Scientist: The target is the UPF0213 protein PMI17_01064, with this sequence: MEQGWQLYLLQTAAGMLYTGITTDVNRRLQQHQQGRGARSLRGKGPLTLVFHCDAGDRAAASRLEYQVKQLSRAQKLRLVAQQPPCLTTWFSRND

The starting antibody Fv is: VH: EVTLKESGPALVKPTQTLTLTCTFSGFSSSRSELGVGWIRQPPGKALEWLANIDALDRKEYNPSLKNRLTISKDTSKNQVVLTMTNMDPVDTATYYCARIILNVPTVWGQGTMVTVSS VL: DIQMTQSPSSLSASVGDRVTITCLASEDIDDNLAWYQQKPGKAPKLLIYAASLLQSGVPSRFSGSGSGTDYTLTISSLQPEDFATYYCQQAKRFPLTFGGGTKVEIK

Modelled complex:
């Protein structure tokens, strides 16, 4: 039984936060670490997974990705510090 | 809800190897975002970071400890283990494990006092 | 390594006073700074992360400010339970490093 889509955040060596969605966080992170993932992450290692959660189907995950990318750096740091199990609920409380 | 607890010997003789275990709950060791670290504090002195391990088994060590440290995790037991070789009386300290988020120890264990004496 | 210089090393203040503790980093840490409170015989407790973000459950009289190399913890109205030692910590780069601590004593 395959997992649905997941939303994740990575921290680069310089401390920048990257948001992505995938069906397999571990595989996607390996791709990024090996320089075969996002172009913006090349040469930015080591990369650290700092958050992930289930995000539903691709459409729901894409909407959550957009919402997370609109957050300020302070809001992303608060999200990571809180480690919410569900982003839909987190956004309802923080909108 | 998140808790961590240190366990290990209270007394170690000089030159011996110290093994400390951090047992945690309230977050799953099978989740890839888990970070755990170790920090120590000699009596009456400042805090000193020792080591971190992340969910992908990536490890970072304080270079001042000259490769005396080894950190590992046992995901089946929700445990992280720190080993420190060649103990010396100057290593007498309270040892803490902590949940690490963004290189910040966010939740700390109660600490375990380790005395190194001949 | 990034060295963290904390001042003062100790201070005495009265209940109700505004208390300010300073932390200087040896290089720019880009707001990657945390503050901890530690009472005797207890583990440190996180107060502030990312220089200015208040940890859940921490009273609002605690605040963090600063940027670059210069950071400040402020207690706006000191309470008897704030009698403790305070530490800063940079989270920018390994090795993670702490300041030397500031002991706050109540007159």
């Amino acid at each position: 039984m395959e997992q649905g889509w997941q939303l994740y955040l990575l921290q680069t060596a310089a401390g920048m936060l990257y948001t992505g969605i995938t069906t397999d966080v571990n595989r996607r992170l390996q791709q990024h670490q090996q320089g075969r993932g996002a172009r913006s992450l090349r040469g930015k290692g080591p990369l650290t997974l700092v958050f992930h959660c289930d995000a539903g189907d691709r459409a729901a995950a894409s909407r959550l990705e957009y919402q997370v990318k609109q957050l300020s750096r302070a809001q992303k740091l608060r999200l990571v510090a809180q480690q919410p199990p569900c982003l839909t609920t987190w956004f309802s409380r923080n909108d | 809800e998140v808790t961590l607890k240190e366990s290990g010997p209270a007394l170690v003789k000089p030159t011996q190897t110290l093994t400390l275990t951090c047992t945690f709950s309230g977050f799953s060791s099978s989740r890839s975002e888990l970070g755990v670290g170790w920090i120590r504090q000699p009596p009456g002195k400042a805090l000193e970071w020792l080591a971190n391990i992340d969910a992908l088994d990536r490890k970072e060590y304080n270079p001042s400890l000259k490769n005396r440290l080894t950190i590992s995790k046992d995901t089946s037991k929700n445990q992280v283990v720190l080993t420190m070789t060649n103990m010396d009386p100057v290593d007498t300290a309270t040892y803490y494990c902590a949940r690490i988020i963004l290189n910040v120890p966010t939740v700390w264990g109660q600490g375990t006092m380790v005395t190194v004496s001949s | 390594d990034i060295q963290m210089t904390q001042s003062p090393s100790s201070l005495s203040a009265s209940v109700g006073d505004r208390v300010t503790i300073t932390c200087l980093a040896s290089e720019d840490i880009d707001d990657n700074l945390a503050w901890y409170q530690q009472k005797p015989g207890k583990a440190p407790k996180l107060l502030i992360y990312a220089a200015s973000l208040l940890q859940s459950g921490v009273p609002s009289r605690f605040s963090g400010s600063g940027s670059g190399t210069d950071y400040t913890l402020t207690i706006s109205s000191l309470q008897p339970e704030d009698f403790a030692t305070y530490y800063c910590q940079q989270a920018k780069r390994f090795p993670l490093t702490f300041g030397g601590g500031t002991k706050v004593e109540i007159k």

Where does it sit?

Colleague: Across the target's strands and neighboring helices. Binder residues carry HC or LC for heavy or light chain, target residues have no prefix, and numbering is sequential along each chain. HC R31 and HC E33 hydrogen-bond to H52, while HC L56 meets L29. HC I101 lies against V80, A81 and Q83, and HC L102 against Q11, V50 and V80. LC Y49 touches A81, and LC L53 touches L77. Every structure and binding verdict here comes from computation rather than experiment.

Scientist: What do HC D54E and LC Q55F do?

Colleague: Predicted binding is stronger, so this becomes the working design. HC 54 only grazes T48 with either side chain, and LC 55 has no stable contact before or after. HC L102 and LC Y49 both gain contact with L77, so the benefit may be indirect.

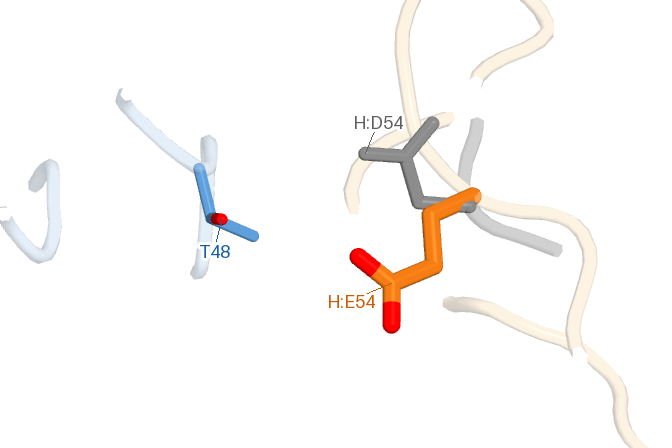
HC D54E beside target T48, with the old side chain gray, the new one orange and the target blue. In every panel, a dashed line is a polar contact in that particular model; only those that persist from model to model count as bonds in the text.

Scientist: How about HC L102I with LC L53G?

Colleague: Predicted affinity falls sharply, and both leucines stay. HC L102 covers V50, L77 and V80, while LC L53 meets A74 and L77. The variant has no reliable modelled pose, so I can only infer that reshaping one side chain and removing the other disrupts this hydrophobic patch.

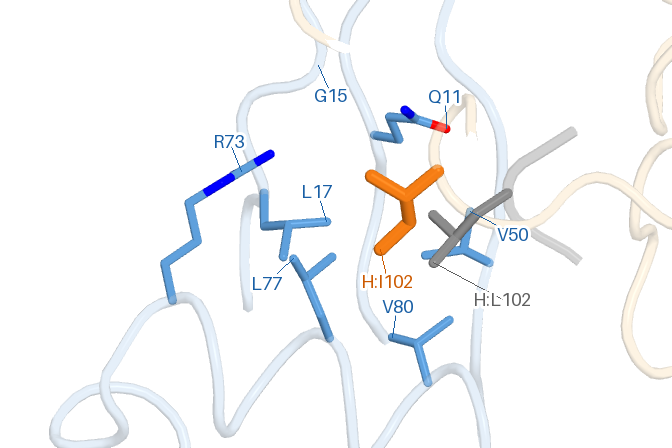
HC L102I among target residues including V50, L77 and V80.

Scientist: And HC V36A with HC V104A?

Colleague: That variant is superior by the score and becomes the working design. Neither position holds a target contact as valine or alanine. Elsewhere, HC F27 reaches P85, HC R31 hydrogen-bonds to Q83, and HC L34 trades Q83 for L49. Perhaps the loops settle differently.

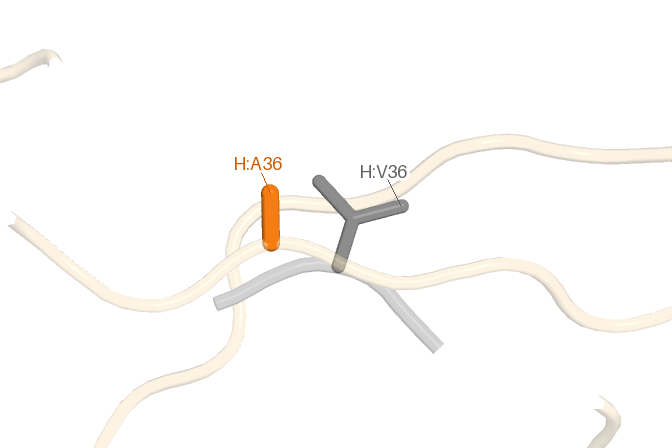
HC V36A, with no target residue close enough to draw.

Scientist: What happens with LC Y49L and LC F55I?

Colleague: Predicted binding is essentially unchanged, so the working design stands. LC Y49 rests against L77 and A81, and LC F55 now meets A81, whereas their replacements merely brush A81. HC I101 loses V80, but LC 53 gains R78. The aromatic rings seem dispensable when sizable hydrophobic side chains replace them.

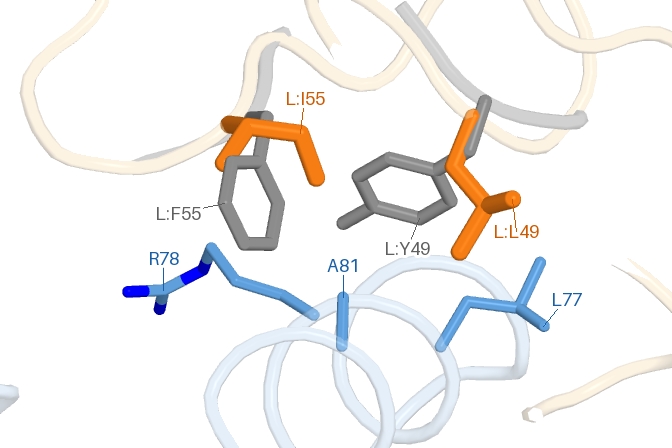
LC Y49L and LC F55I near target L77, R78 and A81.

Scientist: What about HC E33F, HC E54D and HC A55V?

Colleague: Together they are computed to be unfavorable and are dropped. HC 33 loses its contact with N26, HC 54 loses its light touch on T48, and HC 55 keeps L49. New hydrogen bonds from HC S32 to H52 apparently fail to offset these changes and lost packing at F51, H52 and P85.

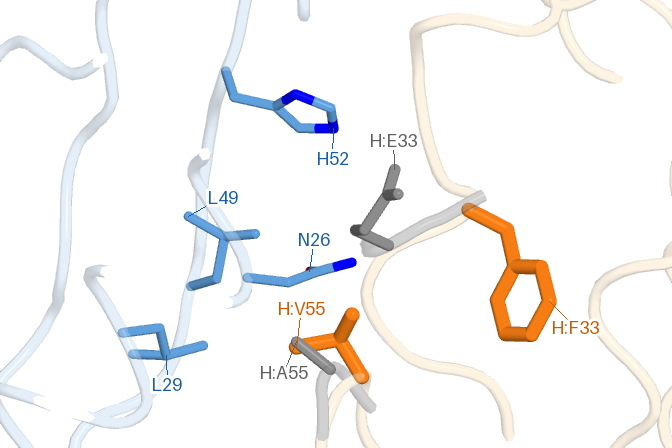
HC A55V and HC E33F with target N26, L29, L49 and H52.

Scientist: And HC E33I, HC G35T and HC A55V?

Colleague: Predicted affinity rises, and all three enter the working design. HC 33 again leaves N26, HC V55 keeps L49, and HC T35 skims T48, where glycine had no contact. HC E54 now presses against T48 and hydrogen-bonds to it, while HC S30 bonds to target D54. These polar contacts may explain the gain. HC A55V also appears in the previous variant, so it cannot alone decide the outcome.

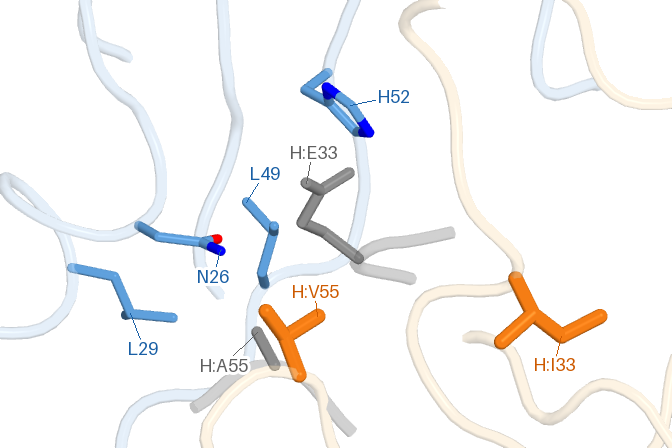
HC A55V and HC E33I with target N26, L29, L49 and H52.

Scientist: How do HC S32D, HC I33M and HC T35I fare?

Colleague: They make a poorer predicted binder and are not kept. Their own contacts hardly change: HC 32 grazes H52, HC 33 stays unengaged, and HC 35 brushes L49 as well as T48. However, HC S30 loses its bond to target D54, and HC R31 loses the backbones of Q83 and P84, suggesting a disturbed loop.

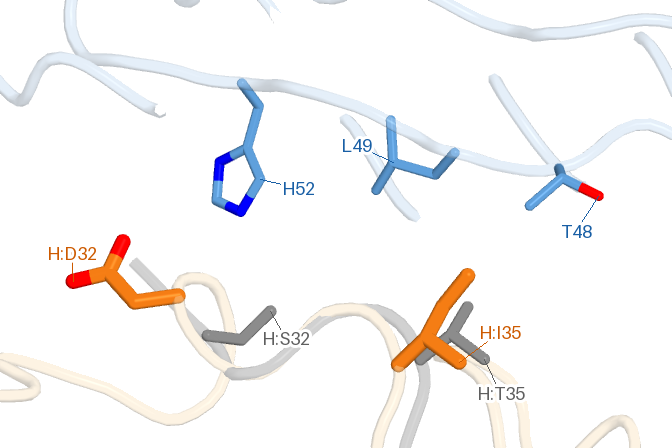
HC S32D and HC T35I near target T48, L49 and H52.

Scientist: What of HC L34H, HC L102I and LC Y49T?

Colleague: Predicted binding is much weaker, so none carries forward. HC L34 lies on L49 and V50; histidine keeps L49, exchanges V50 for F51 and bonds to H52. HC I102 keeps V80 but leaves L77 for Q11 and V50. The shorter LC T49 also loses L77 and scarcely reaches A81. Uncovering that helix plausibly costs more than the hydrogen bond returns.

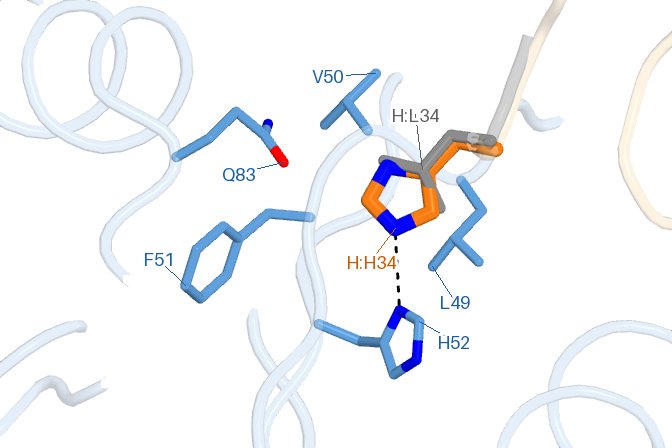
HC L34H beside target L49, V50, F51, H52 and Q83.

Scientist: And HC L34W with LC Y49A?

Colleague: This variant is far inferior by the score and is set aside. Tryptophan loses the leucine's hold on L49 and V50, and alanine gives up L77 and A81. The pose shifts, with HC R31 leaving H52 and Q83 for G4, Q6 and a salt bridge to target D54. Excess bulk at one position and too little at the other could both contribute.

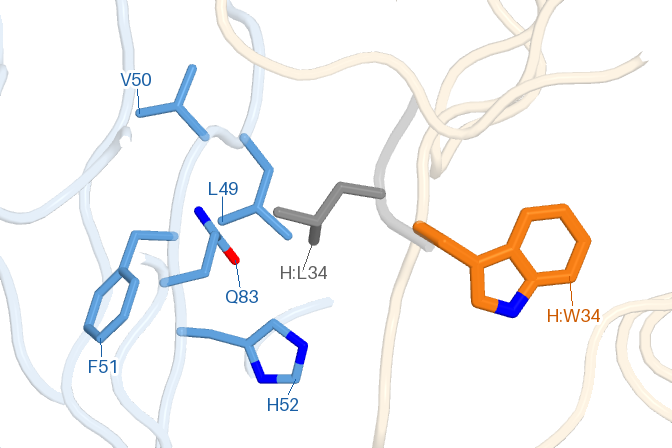
HC L34W with target L49, V50, F51, H52 and Q83.

Scientist: What comes of HC L56T, HC R99N and LC A50M?

Colleague: Predicted affinity falls, leaving the working design as it is. HC L56 spans N26, L29 and Q30, but threonine retains only L29. HC R99 lies against Q83 and hydrogen-bonds to it, whereas asparagine does neither. LC M50 meets L77 more fully than alanine, apparently too little to compensate for the shortened side chains.

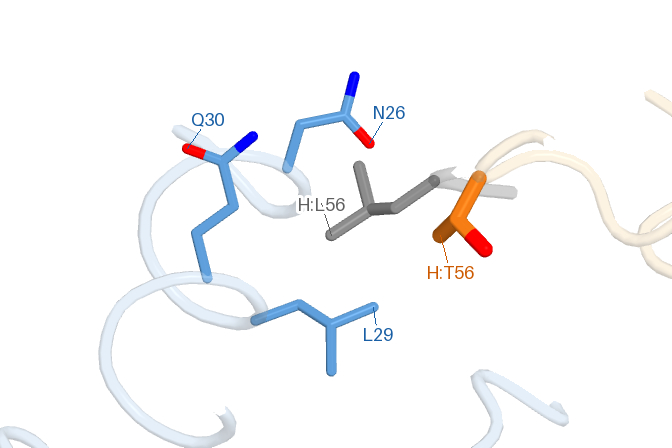
HC L56T beside target N26, L29 and Q30.

Scientist: How about HC L34F, HC I101L and HC L102T?

Colleague: They are computed to be strongly unfavorable and are discarded. HC F34 loses L49 and V50, while HC T102 abandons L77 and V80 for Q11. HC L101 preserves contact with V80 and Q83, so suspicion falls mainly on the other two mutations.

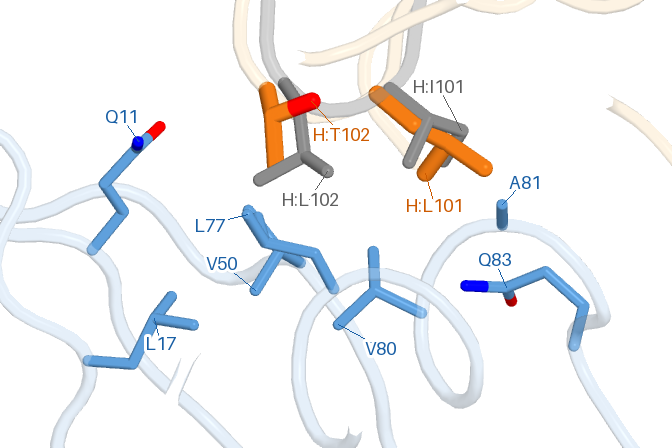
HC L102T and HC I101L among target residues including Q11, L77, V80 and Q83.

Scientist: And HC R31L, HC L102T and LC F55L?

Colleague: That is a far poorer predicted binder, and the working design stays. Leucine's side chain cannot make HC R31's hydrogen bonds to the backbones of H52, Q83 and P84. HC T102 touches V50 instead of L77 and V80, and LC L55 loses A81. HC L34 also comes off its strand, so polar and hydrophobic contacts suffer together.

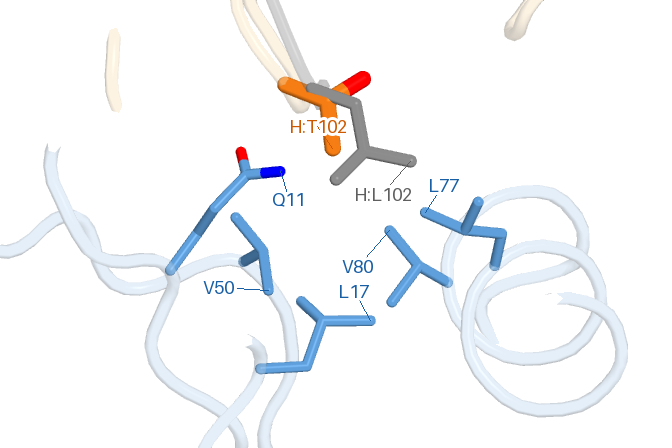
HC L102T with target Q11, L17, V50, L77 and V80.

Scientist: What do HC E60Y and LC R93K do?

Colleague: Predicted affinity holds about level, and neither is adopted. HC 60 goes from no stable contact to brushing P46, while LC 93 remains unengaged. HC R58 gains a bond to the L47 backbone without evident benefit. Both mutated positions look peripheral.

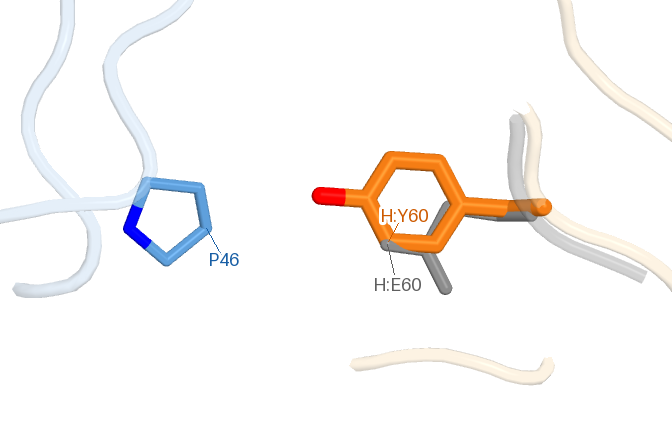
HC E60Y near target P46.

Scientist: What about HC S32D with HC A104V?

Colleague: The variant is comparable by the score, so the working design remains. HC 32 still grazes H52, and HC 104 has no stable contact either way. The bond from HC S30 to target D54 goes, as does LC F55's contact with A81. HC L102 gains V50 and LC L53 gains R78, which may balance those losses.

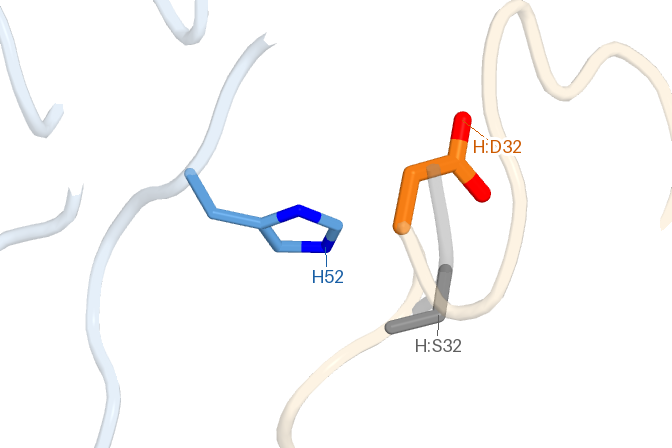
HC S32D beside target H52.

Scientist: And HC R58W, HC I101S and HC L102V?

Colleague: Predicted affinity falls steeply, and these are dropped. Tryptophan loosens the arginine's contact with P46. Serine loses Q83 and hardly reaches V80, while valine keeps L77 but trades V80 for Q11. HC R31 and HC R99 also lose Q83. The smaller side chains probably leave the surface around V80 poorly filled.

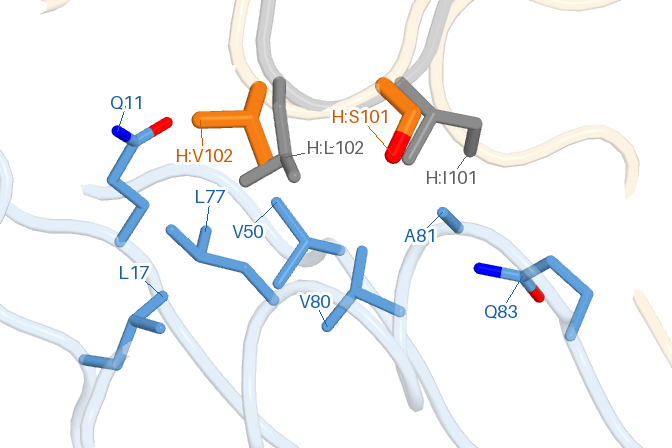
HC L102V and HC I101S among target residues including L77, V80 and Q83.

Scientist: How do HC S32P and HC E54D fare?

Colleague: Predicted binding is far weaker, so neither is kept. Proline meets H52 more fully than serine, but aspartate, a carbon shorter than glutamate, loses both the bond and the packing at T48. HC S30 loses target D54, HC L56 loses N26, and HC R58 loses P46. Shorter reach and a constrained backbone may both matter.

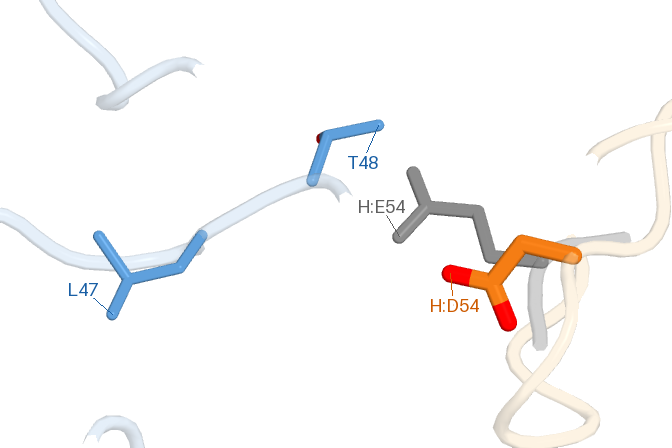
HC E54D near target L47 and T48.

Scientist: Which design is best overall?

Colleague: The one carrying HC E33I, HC G35T, HC V36A, HC D54E, HC A55V, HC V104A and LC Q55F. It is a far better predicted binder than the start, with a confidently modelled interface: VH: EVTLKESGPALVKPTQTLTLTCTFSGFSSSRSILTAGWIRQPPGKALEWLANIEVLDRKEYNPSLKNRLTISKDTSKNQVVLTMTNMDPVDTATYYCARIILNAPTVWGQGTMVTVSS VL: DIQMTQSPSSLSASVGDRVTITCLASEDIDDNLAWYQQKPGKAPKLLIYAASLLFSGVPSRFSGSGSGTDYTLTISSLQPEDFATYYCQQAKRFPLTFGGGTKVEIK

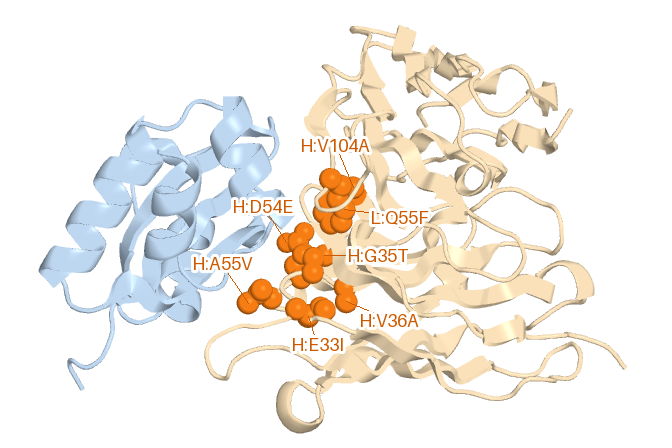
The final complex, with the target pale blue, the binder pale orange and side chains that differ from the start as orange spheres.

Scientist: So what does this target want from a binder?

Colleague: The mutations come in groups, so individual preferences are inferences. The predictions favor leucine at HC 102 against L77 and V80, leucine at HC 34 against L49 and V50, and substantial aliphatic side chains at HC 101 and HC 56. LC Y49, LC L53 and LC F55 extend the cover over L77 and A81, though the rings appear optional.

Around that core, they favor long polar side chains: HC R31 for the backbones of H52, Q83 and P84, HC E54 for T48, and HC R99 for Q83. They disfavor combinations that put rings at HC 34, put isoleucine, valine or threonine at HC 102, shorten HC 54 to aspartate, or leave small side chains facing the helix that carries L77 and V80.